User: A phenylalanine on one of the target's helices sits in the midst of this site, with an arginine beside it and a glutamate and several histidines nearby. The target is a DUF45 domain-containing protein from Leptolyngbya, and the binder is a 66-residue minibinder.

Target: MPSIESEQRGLAYLYQMRSVAPEPELIDLVYQLELRRSICVWMGQHIETVNAHLADLGRACQACFHPWQQRSIAIFAVPLSHRFGLDGICNLQTHPVTILVDVGRVMPADWLALVAHEYAHAHLGVPGHPREFVEVLAHLARGLNLRLPPLSAPPACWSAAPAYARTPDPHAFWLGRAHSPPRSH

Starting binder: MHHADFLEKFRDEFSDEVIEIAERIVEALDSGDPDSYEEYKRLVKEVFKVADDSERKLLKILLMTH

Backbone model:
């Protein structure tokens, strides 16, 4: 397919993601014209495959619960603004609940950790990290073999649980480049 | 990012009135107490009454999952 058609599909996808984000400014790539063009070409070619993989991760999270407990969710990969320091978000106001993940910021081996964190929010319907969140995430971690901090750890530790490695270059994935070796966050 | 860390990072973007309410919202977010959930809902309604457009955008981000 011509790169112009791929860019147009990627741009349409980017605006669709702004419409399901809780705040459109979370997705500020629309303002970075040269980077936007390159990333939108890649997205137009590959985003369906990436989102299919994220959907598999979401189903793995759902499968940890009885069918009547499972929450309907939609998961999408999208570059998120670096201004706010967020790698993933859950929009509890959409139906189904929408999870957005910046897969370029998280090493691929750890995408499940981030998806599990956001799924725990979606499962409970709460934005904070109260005891109920800790219990849900612990249940997920047992089912998915994820590492967690001690149950006695303070709430701030749970806002970053499960631990995952960030990529050294948040745009490399979105441009189809290889990553440098990761650092633990 | 913990909600408290977000609020501290963007503190200068908020008026004193909004900050006071937002701090109470953050305290309520991590409670498991049912009374805290009702207080959270009341505080969210209150803060959006006094916030300007710029503050409302940041509050939407503060109030979503982190």
């Amino acid at each position: 397919m011509p790169s112009i058609e791929s860019e147009q599909r990627g741009l349409a996808y980017l605006y669709q993601m702004r419409s399901v984000a809780p705040e459109p400014e979370l997705i500020d790539l629309v303002y970075q014209l040269e980077l936007r063009r390159s990333i939108c070409v890649w997205m137009g070619q590959h985003i369906e495959t990436v989102n299919a993989h994220l959907a598999d991760l979401g189903r793995a999270c759902q499968a940890c619960f009885h069918p009547w407990q499972q929450r309907s969710i939609a998961i999408f990969a999208v570059p998120l603004s670096h201004r706010f320091g967020l790698d993933g978000i859950c929009n509890l106001q959409t139906h189904p609940v929408t999870i957005l993940v910046d897969v370029g910021r998280v090493m691929p081996a750890d995408w499940l950790a981030l998806v599990a964190h956001e799924y725990a929010h979606a499962h409970l319907g709460v934005p904070g990290h109260p005891r109920e969140f800790v219990e849900v995430l612990a249940h997920l971690a047992r089912g998915l073999n994820l590492r967690l901090p001690p149950l006695s750890a303070p709430p701030a530790c749970w806002s970053a649980a499960p631990a995952y490695a960030r990529t050294p270059d948040p745009h490399a994935f979105w441009l189809g480049r290889a990553h440098s070796p990761p650092r633990s966050h | 990012m913990h909600h408290a860390d977000f609020l501290e990072k963007f503190r200068d973007e908020f008026s004193d009135e909004v900050i006071e309410i937002a701090e109470r919202i953050v305290e309520a977010l991590d409670s498991g107490d049912p009374d805290s959930y009702e207080e959270y809902k009341r505080l969210v309604k209150e803060v959006f009454k006094v916030a300007d457009d710029s503050e409302r955008k940041l509050l939407k981000i503060l109030l979503m999952t982190h």

Expert: Every structure and every change in binding here is a prediction, not a measurement.

User: The binder's Lys57, in helix 4, rests against the target's Glu23. Can you tell me whether K57H improves predicted affinity?

Expert: No, predicted affinity drops. His57 hardly reaches Glu23, although the binder's Met64 now touches it. Histidine is shorter and mostly neutral, so it probably suits this acidic neighbor less well.

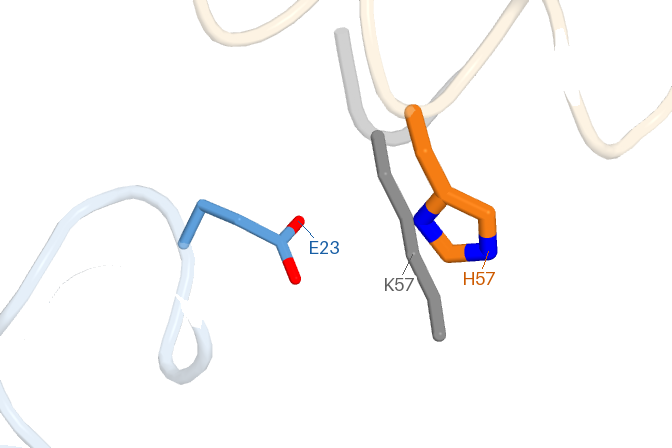
K57H beside the target's Glu23, with the old side chain gray, the new one orange and target residues blue. Here and below, any dashes link polar atoms that lie close in one sampled model; the discussion ignores those that don't recur across predictions.

User: Phe6, in the binder's first helix, leans on the target's Phe84. Does F6M reduce modelled binding?

Expert: No, predicted binding holds. Met6 lies against the target's Leu86 instead, apparently trading one hydrophobic contact for another. The starting design remains the running best.

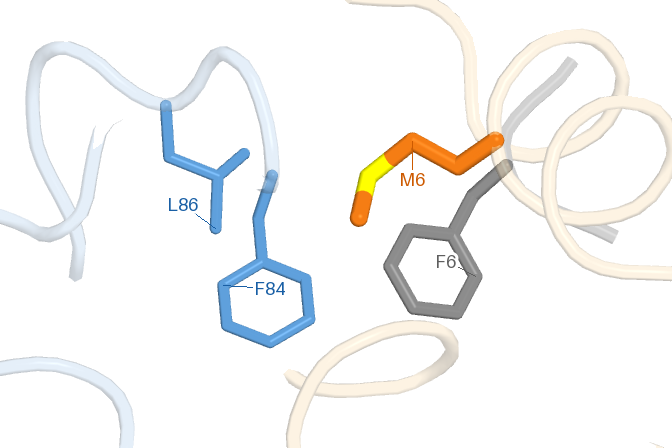
F6M with the target's Phe84 and Leu86.

User: Back to Lys57 and its contact with Glu23. Is the K57R variant predicted to be a poorer binder than the running best?

Expert: No, it is modelled as equivalent, so lysine stays. Arg57 still meets Glu23, and a long, positive side chain of either kind seems to serve.

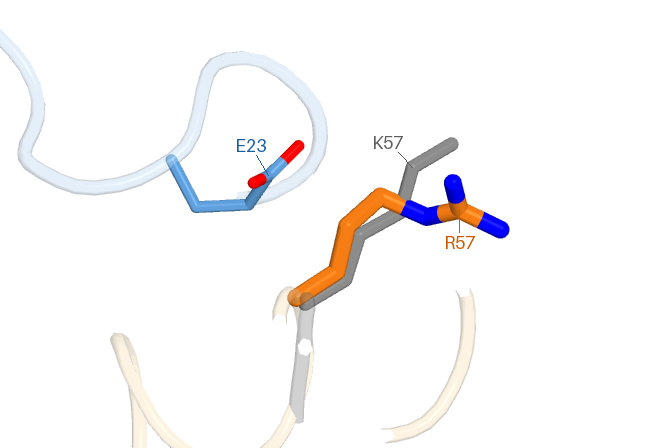
K57R with the target's Glu23.

User: Met64, in the binder's tail, touches the target's Pro22, Leu26 and Ile89. Would the M64A variant be expected to bind less well?

Expert: No, better binding is expected, and this candidate becomes the running best. Ala64 keeps Pro22 and Ile89 but gives up Leu26. The contacts don't explain the gain, though a smaller residue may let this particular tail settle more easily.

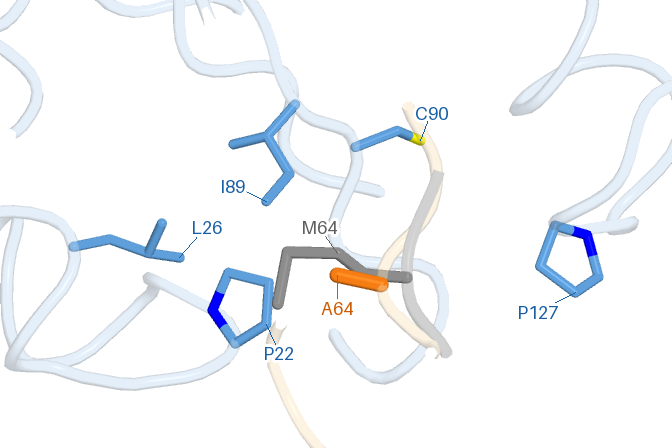
M64A among the target's Pro22, Leu26, Ile89, Cys90 and Pro127.

User: The binder's His3 only grazes the target loop of Pro127, Gly128 and His129. Does H3Q improve predicted affinity?

Expert: No, computed affinity is steady, and the mutation is left out. Gln3 just brushes Gly128 and His129, so neither side chain seems to contribute much.

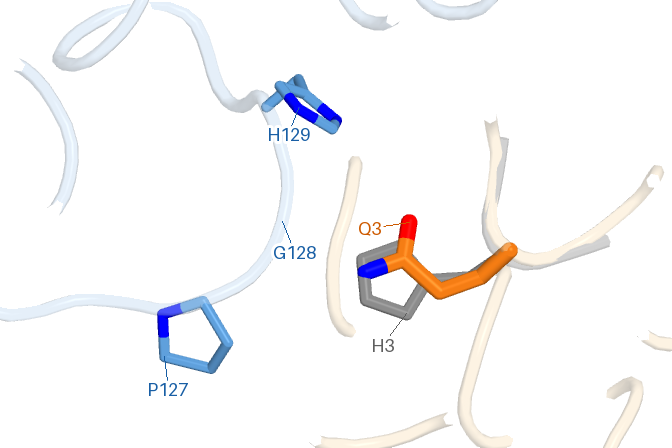
H3Q near the target's Pro127, Gly128 and His129.

User: The binder's last residue, His66, lies on the target's Leu86 and hydrogen-bonds through its backbone to His117. Does H66F reduce computed binding?

Expert: No, it increases predicted binding, and joins M64A in the running best. Phe66 keeps both contacts, and the binder's Met1 now reaches Leu86 too. A more hydrophobic ring is plausibly a better partner for that leucine.

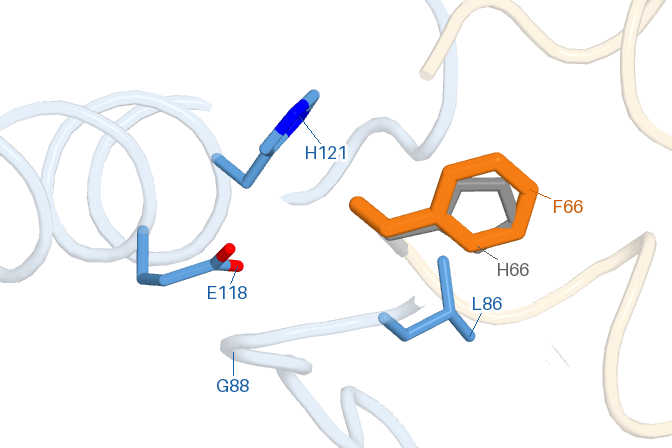
H66F with the target's Leu86, Gly88, Glu118 and His121.

User: Lys57 still sits against the target's Glu23. Is the K57E variant modelled as a poorer binder than the running best?

Expert: Yes, a far poorer one in the prediction. Glu57 puts a negative charge close to the target's Glu23 and Glu25, and the binder's Thr65 loses a hydrogen bond to Cys90. Repulsion is the likely cause, which fits the series: arginine matches lysine, histidine falls behind, and glutamate fares much worse.

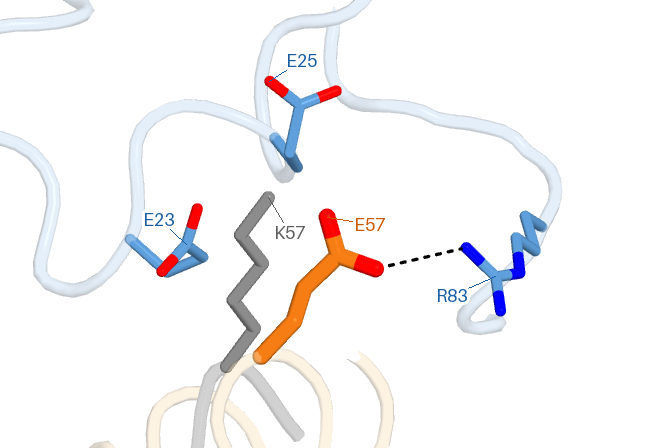
K57E with the target's Glu23, Glu25 and Arg83.

User: F6A removes the binder ring lying on the target's Phe84. Would this variant be predicted to bind less well?

Expert: No, comparable binding is expected. Ala6 makes no lasting contact, and the binder also loses Glu13's salt bridge to Arg83, Ala64's contact with Ile89 and a Thr65 bond to Cys90. Why this costs so little is unclear. Phe6 stays, but with methionine also tolerated, its ring looks dispensable.

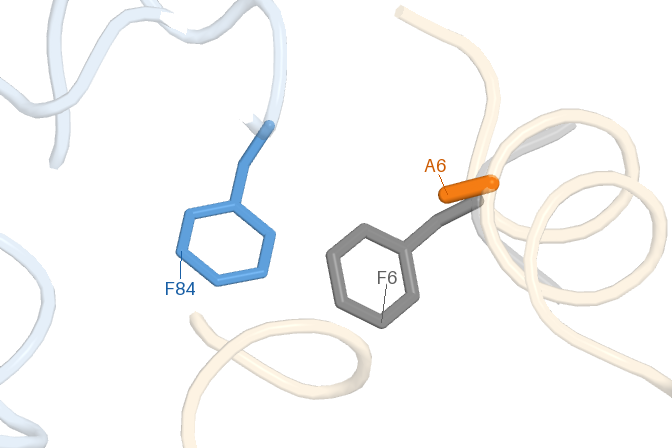
F6A with the target's Phe84.

User: One turn along, the binder's Phe10 nestles against the target's Arg83 and Phe84. Can you tell me whether F10Y improves computed affinity?

Expert: No, predicted affinity drops sharply. Tyr10 keeps Phe84 and hydrogen-bonds to the backbone of Arg83, but the binder's Leu58 leaves Phe84, Met1 leaves Leu86, and Glu13 loses its salt bridge. Accommodating the hydroxyl probably disturbs the surrounding hydrophobic packing by more than one hydrogen bond can repay.

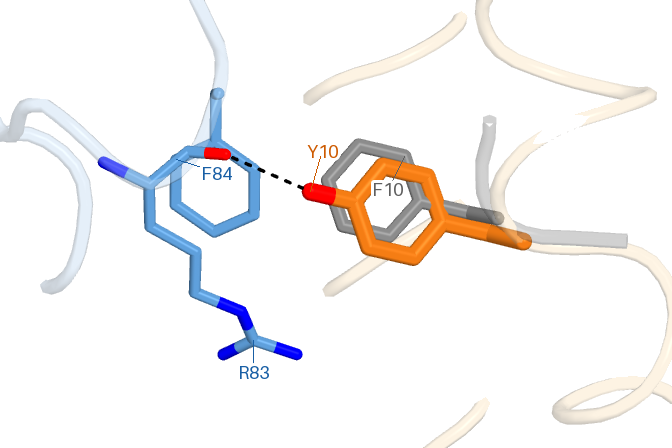
F10Y with the target's Arg83 and Phe84.

User: The binder's Thr65 makes two hydrogen bonds to the backbone of the target's Cys90 and touches Leu92, His121 and Pro127. Does T65G reduce predicted binding?

Expert: No, it increases modelled binding, and is carried forward with M64A and H66F. Gly65 retains only the backbone-to-backbone bond with Cys90. However, Phe66 gains contact with Ile89 and a backbone bond to His121, while the binder's His3 bonds to the backbone of Pro127. Glycine's small size and flexibility may let the tail seat more closely along the target's strand.

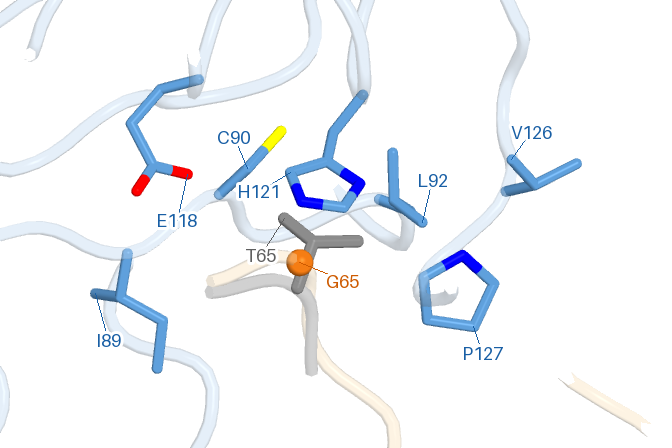
T65G among the target's Ile89, Cys90, Leu92, Glu118, His121, Val126 and Pro127.

User: In the running best, Lys60 scarcely reaches the target's Pro22 and Glu23. Is the K60R variant expected to be a poorer binder?

Expert: No, it is predicted to be equivalent and is not kept. Arg60 forms a salt bridge with Glu23, but such pairs often gain little when they compete with water, which may be the case here.

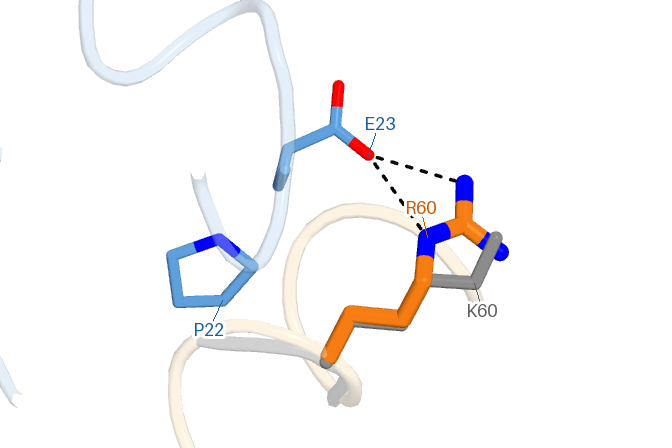
K60R with the target's Pro22 and Glu23.

User: Leu63, in the binder's helix 4, skims the target's Pro127. Would the L63T variant be expected to bind less well?

Expert: No, similar binding is predicted, and leucine stays. Thr63 is just as marginal a neighbor of Pro127, so there is probably little to gain or lose.

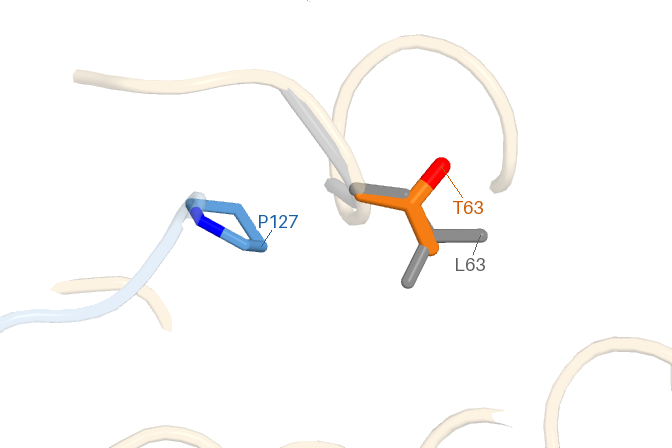
L63T near the target's Pro127.

User: The binder's Ala64 touches the target's Pro22 and Ile89. Does restoring methionine with A64M improve modelled affinity?

Expert: No, predicted affinity is steady, so alanine remains. Met64 keeps both contacts and adds Asn91, Leu92 and Gln93, without returning to Leu26. Alanine's earlier advantage thus seems to depend on context: next to Gly65 and Phe66, methionine may have room to lie differently.

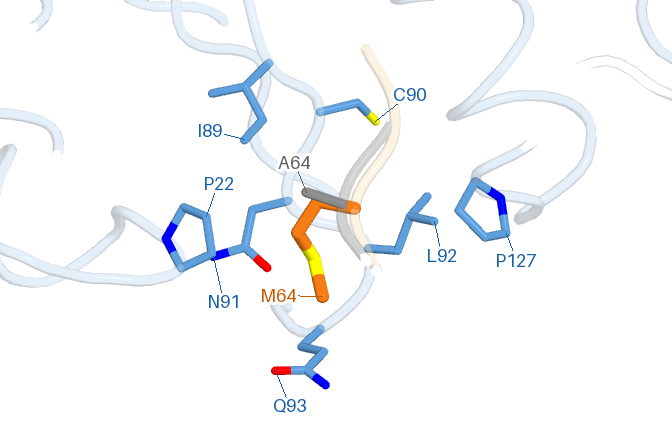
A64M among the target's Pro22, Ile89, Cys90, Asn91, Leu92, Gln93 and Pro127.

User: Leu29, in the binder's second helix, rests on the target's Pro127. Does L29I reduce predicted binding?

Expert: No, computed binding holds, and the running best is unchanged. Ile29 touches Pro127 and also Gly128, so either isomer appears to cover this loop adequately.

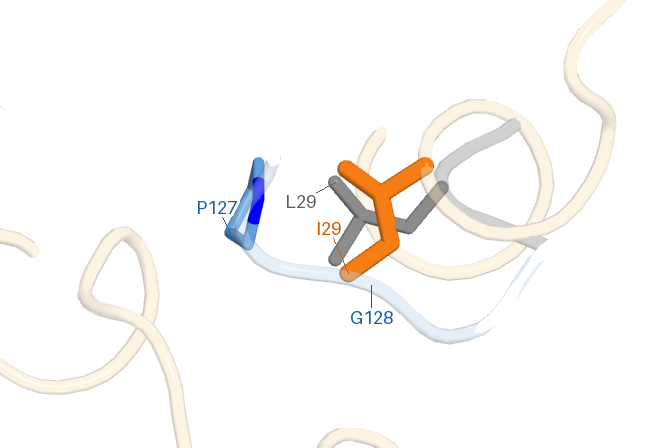
L29I with the target's Pro127 and Gly128.

User: The binder's Phe66 now lies on the target's Leu86 and Ile89, with its backbone bonded to His117, His121 and His129. Is the F66T variant modelled as a poorer binder than the running best?

Expert: Yes, it is predicted to be poorer. Thr66 keeps these contacts except the His129 bond, while the binder's first residues rearrange and Phe6 leaves Phe84. Threonine offers less nonpolar surface, and since histidine also trails phenylalanine, a large hydrophobic group probably suits this spot best.

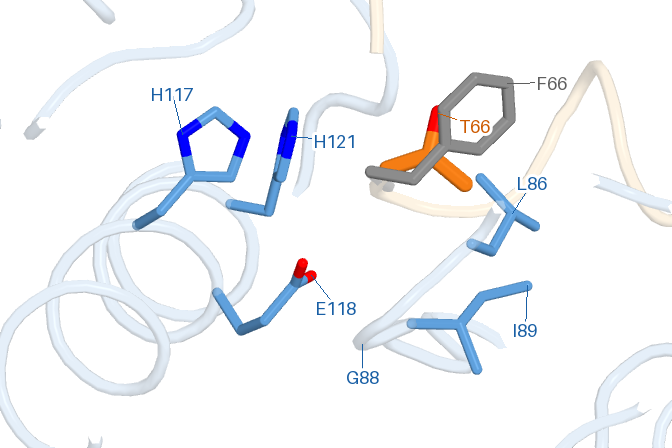
F66T among the target's Leu86, Gly88, Ile89, His117, Glu118 and His121.

User: Which design is best overall?

Expert: The best carries M64A, T65G and H66F. It is predicted to bind far better than the start, with a confidently modelled interface.

Final binder: MHHADFLEKFRDEFSDEVIEIAERIVEALDSGDPDSYEEYKRLVKEVFKVADDSERKLLKILLAGF

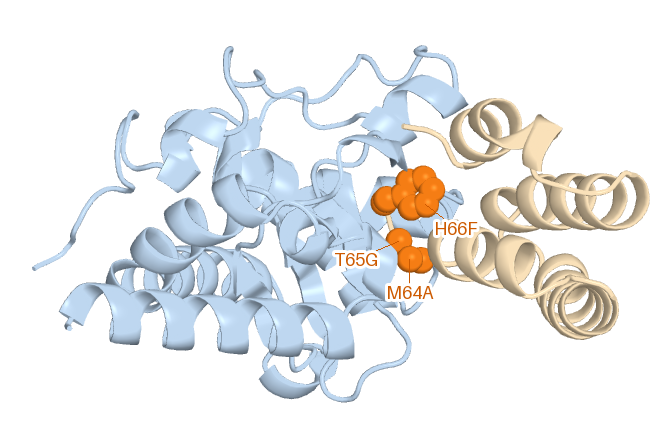
The final complex, with the target pale blue, the binder pale orange and the side chains that differ from the start as orange spheres.

User: What does this target want from a binder?

Expert: The predictions favor a compact tail ending in a hydrophobic ring. The binder's Gly65 pairs with the backbone of the target's Cys90, while Phe66 covers Leu86 and Ile89 and offers its backbone to the histidines. Alanine suffices at position 64, though methionine does as well in this tail.

They also favor nonpolar packing around the target's Phe84, supplied by the binder's Phe10 together with Leu58 and Ile61, both untested, and a long, positive side chain at position 57 facing Glu23. Binder positions 3, 6, 29, 60 and 63 tolerate the mutations tried.

The choices to avoid, by these predictions, are glutamate at 57 and tyrosine at 10 above all, followed by histidine at 57, threonine at 65, and histidine or threonine at 66.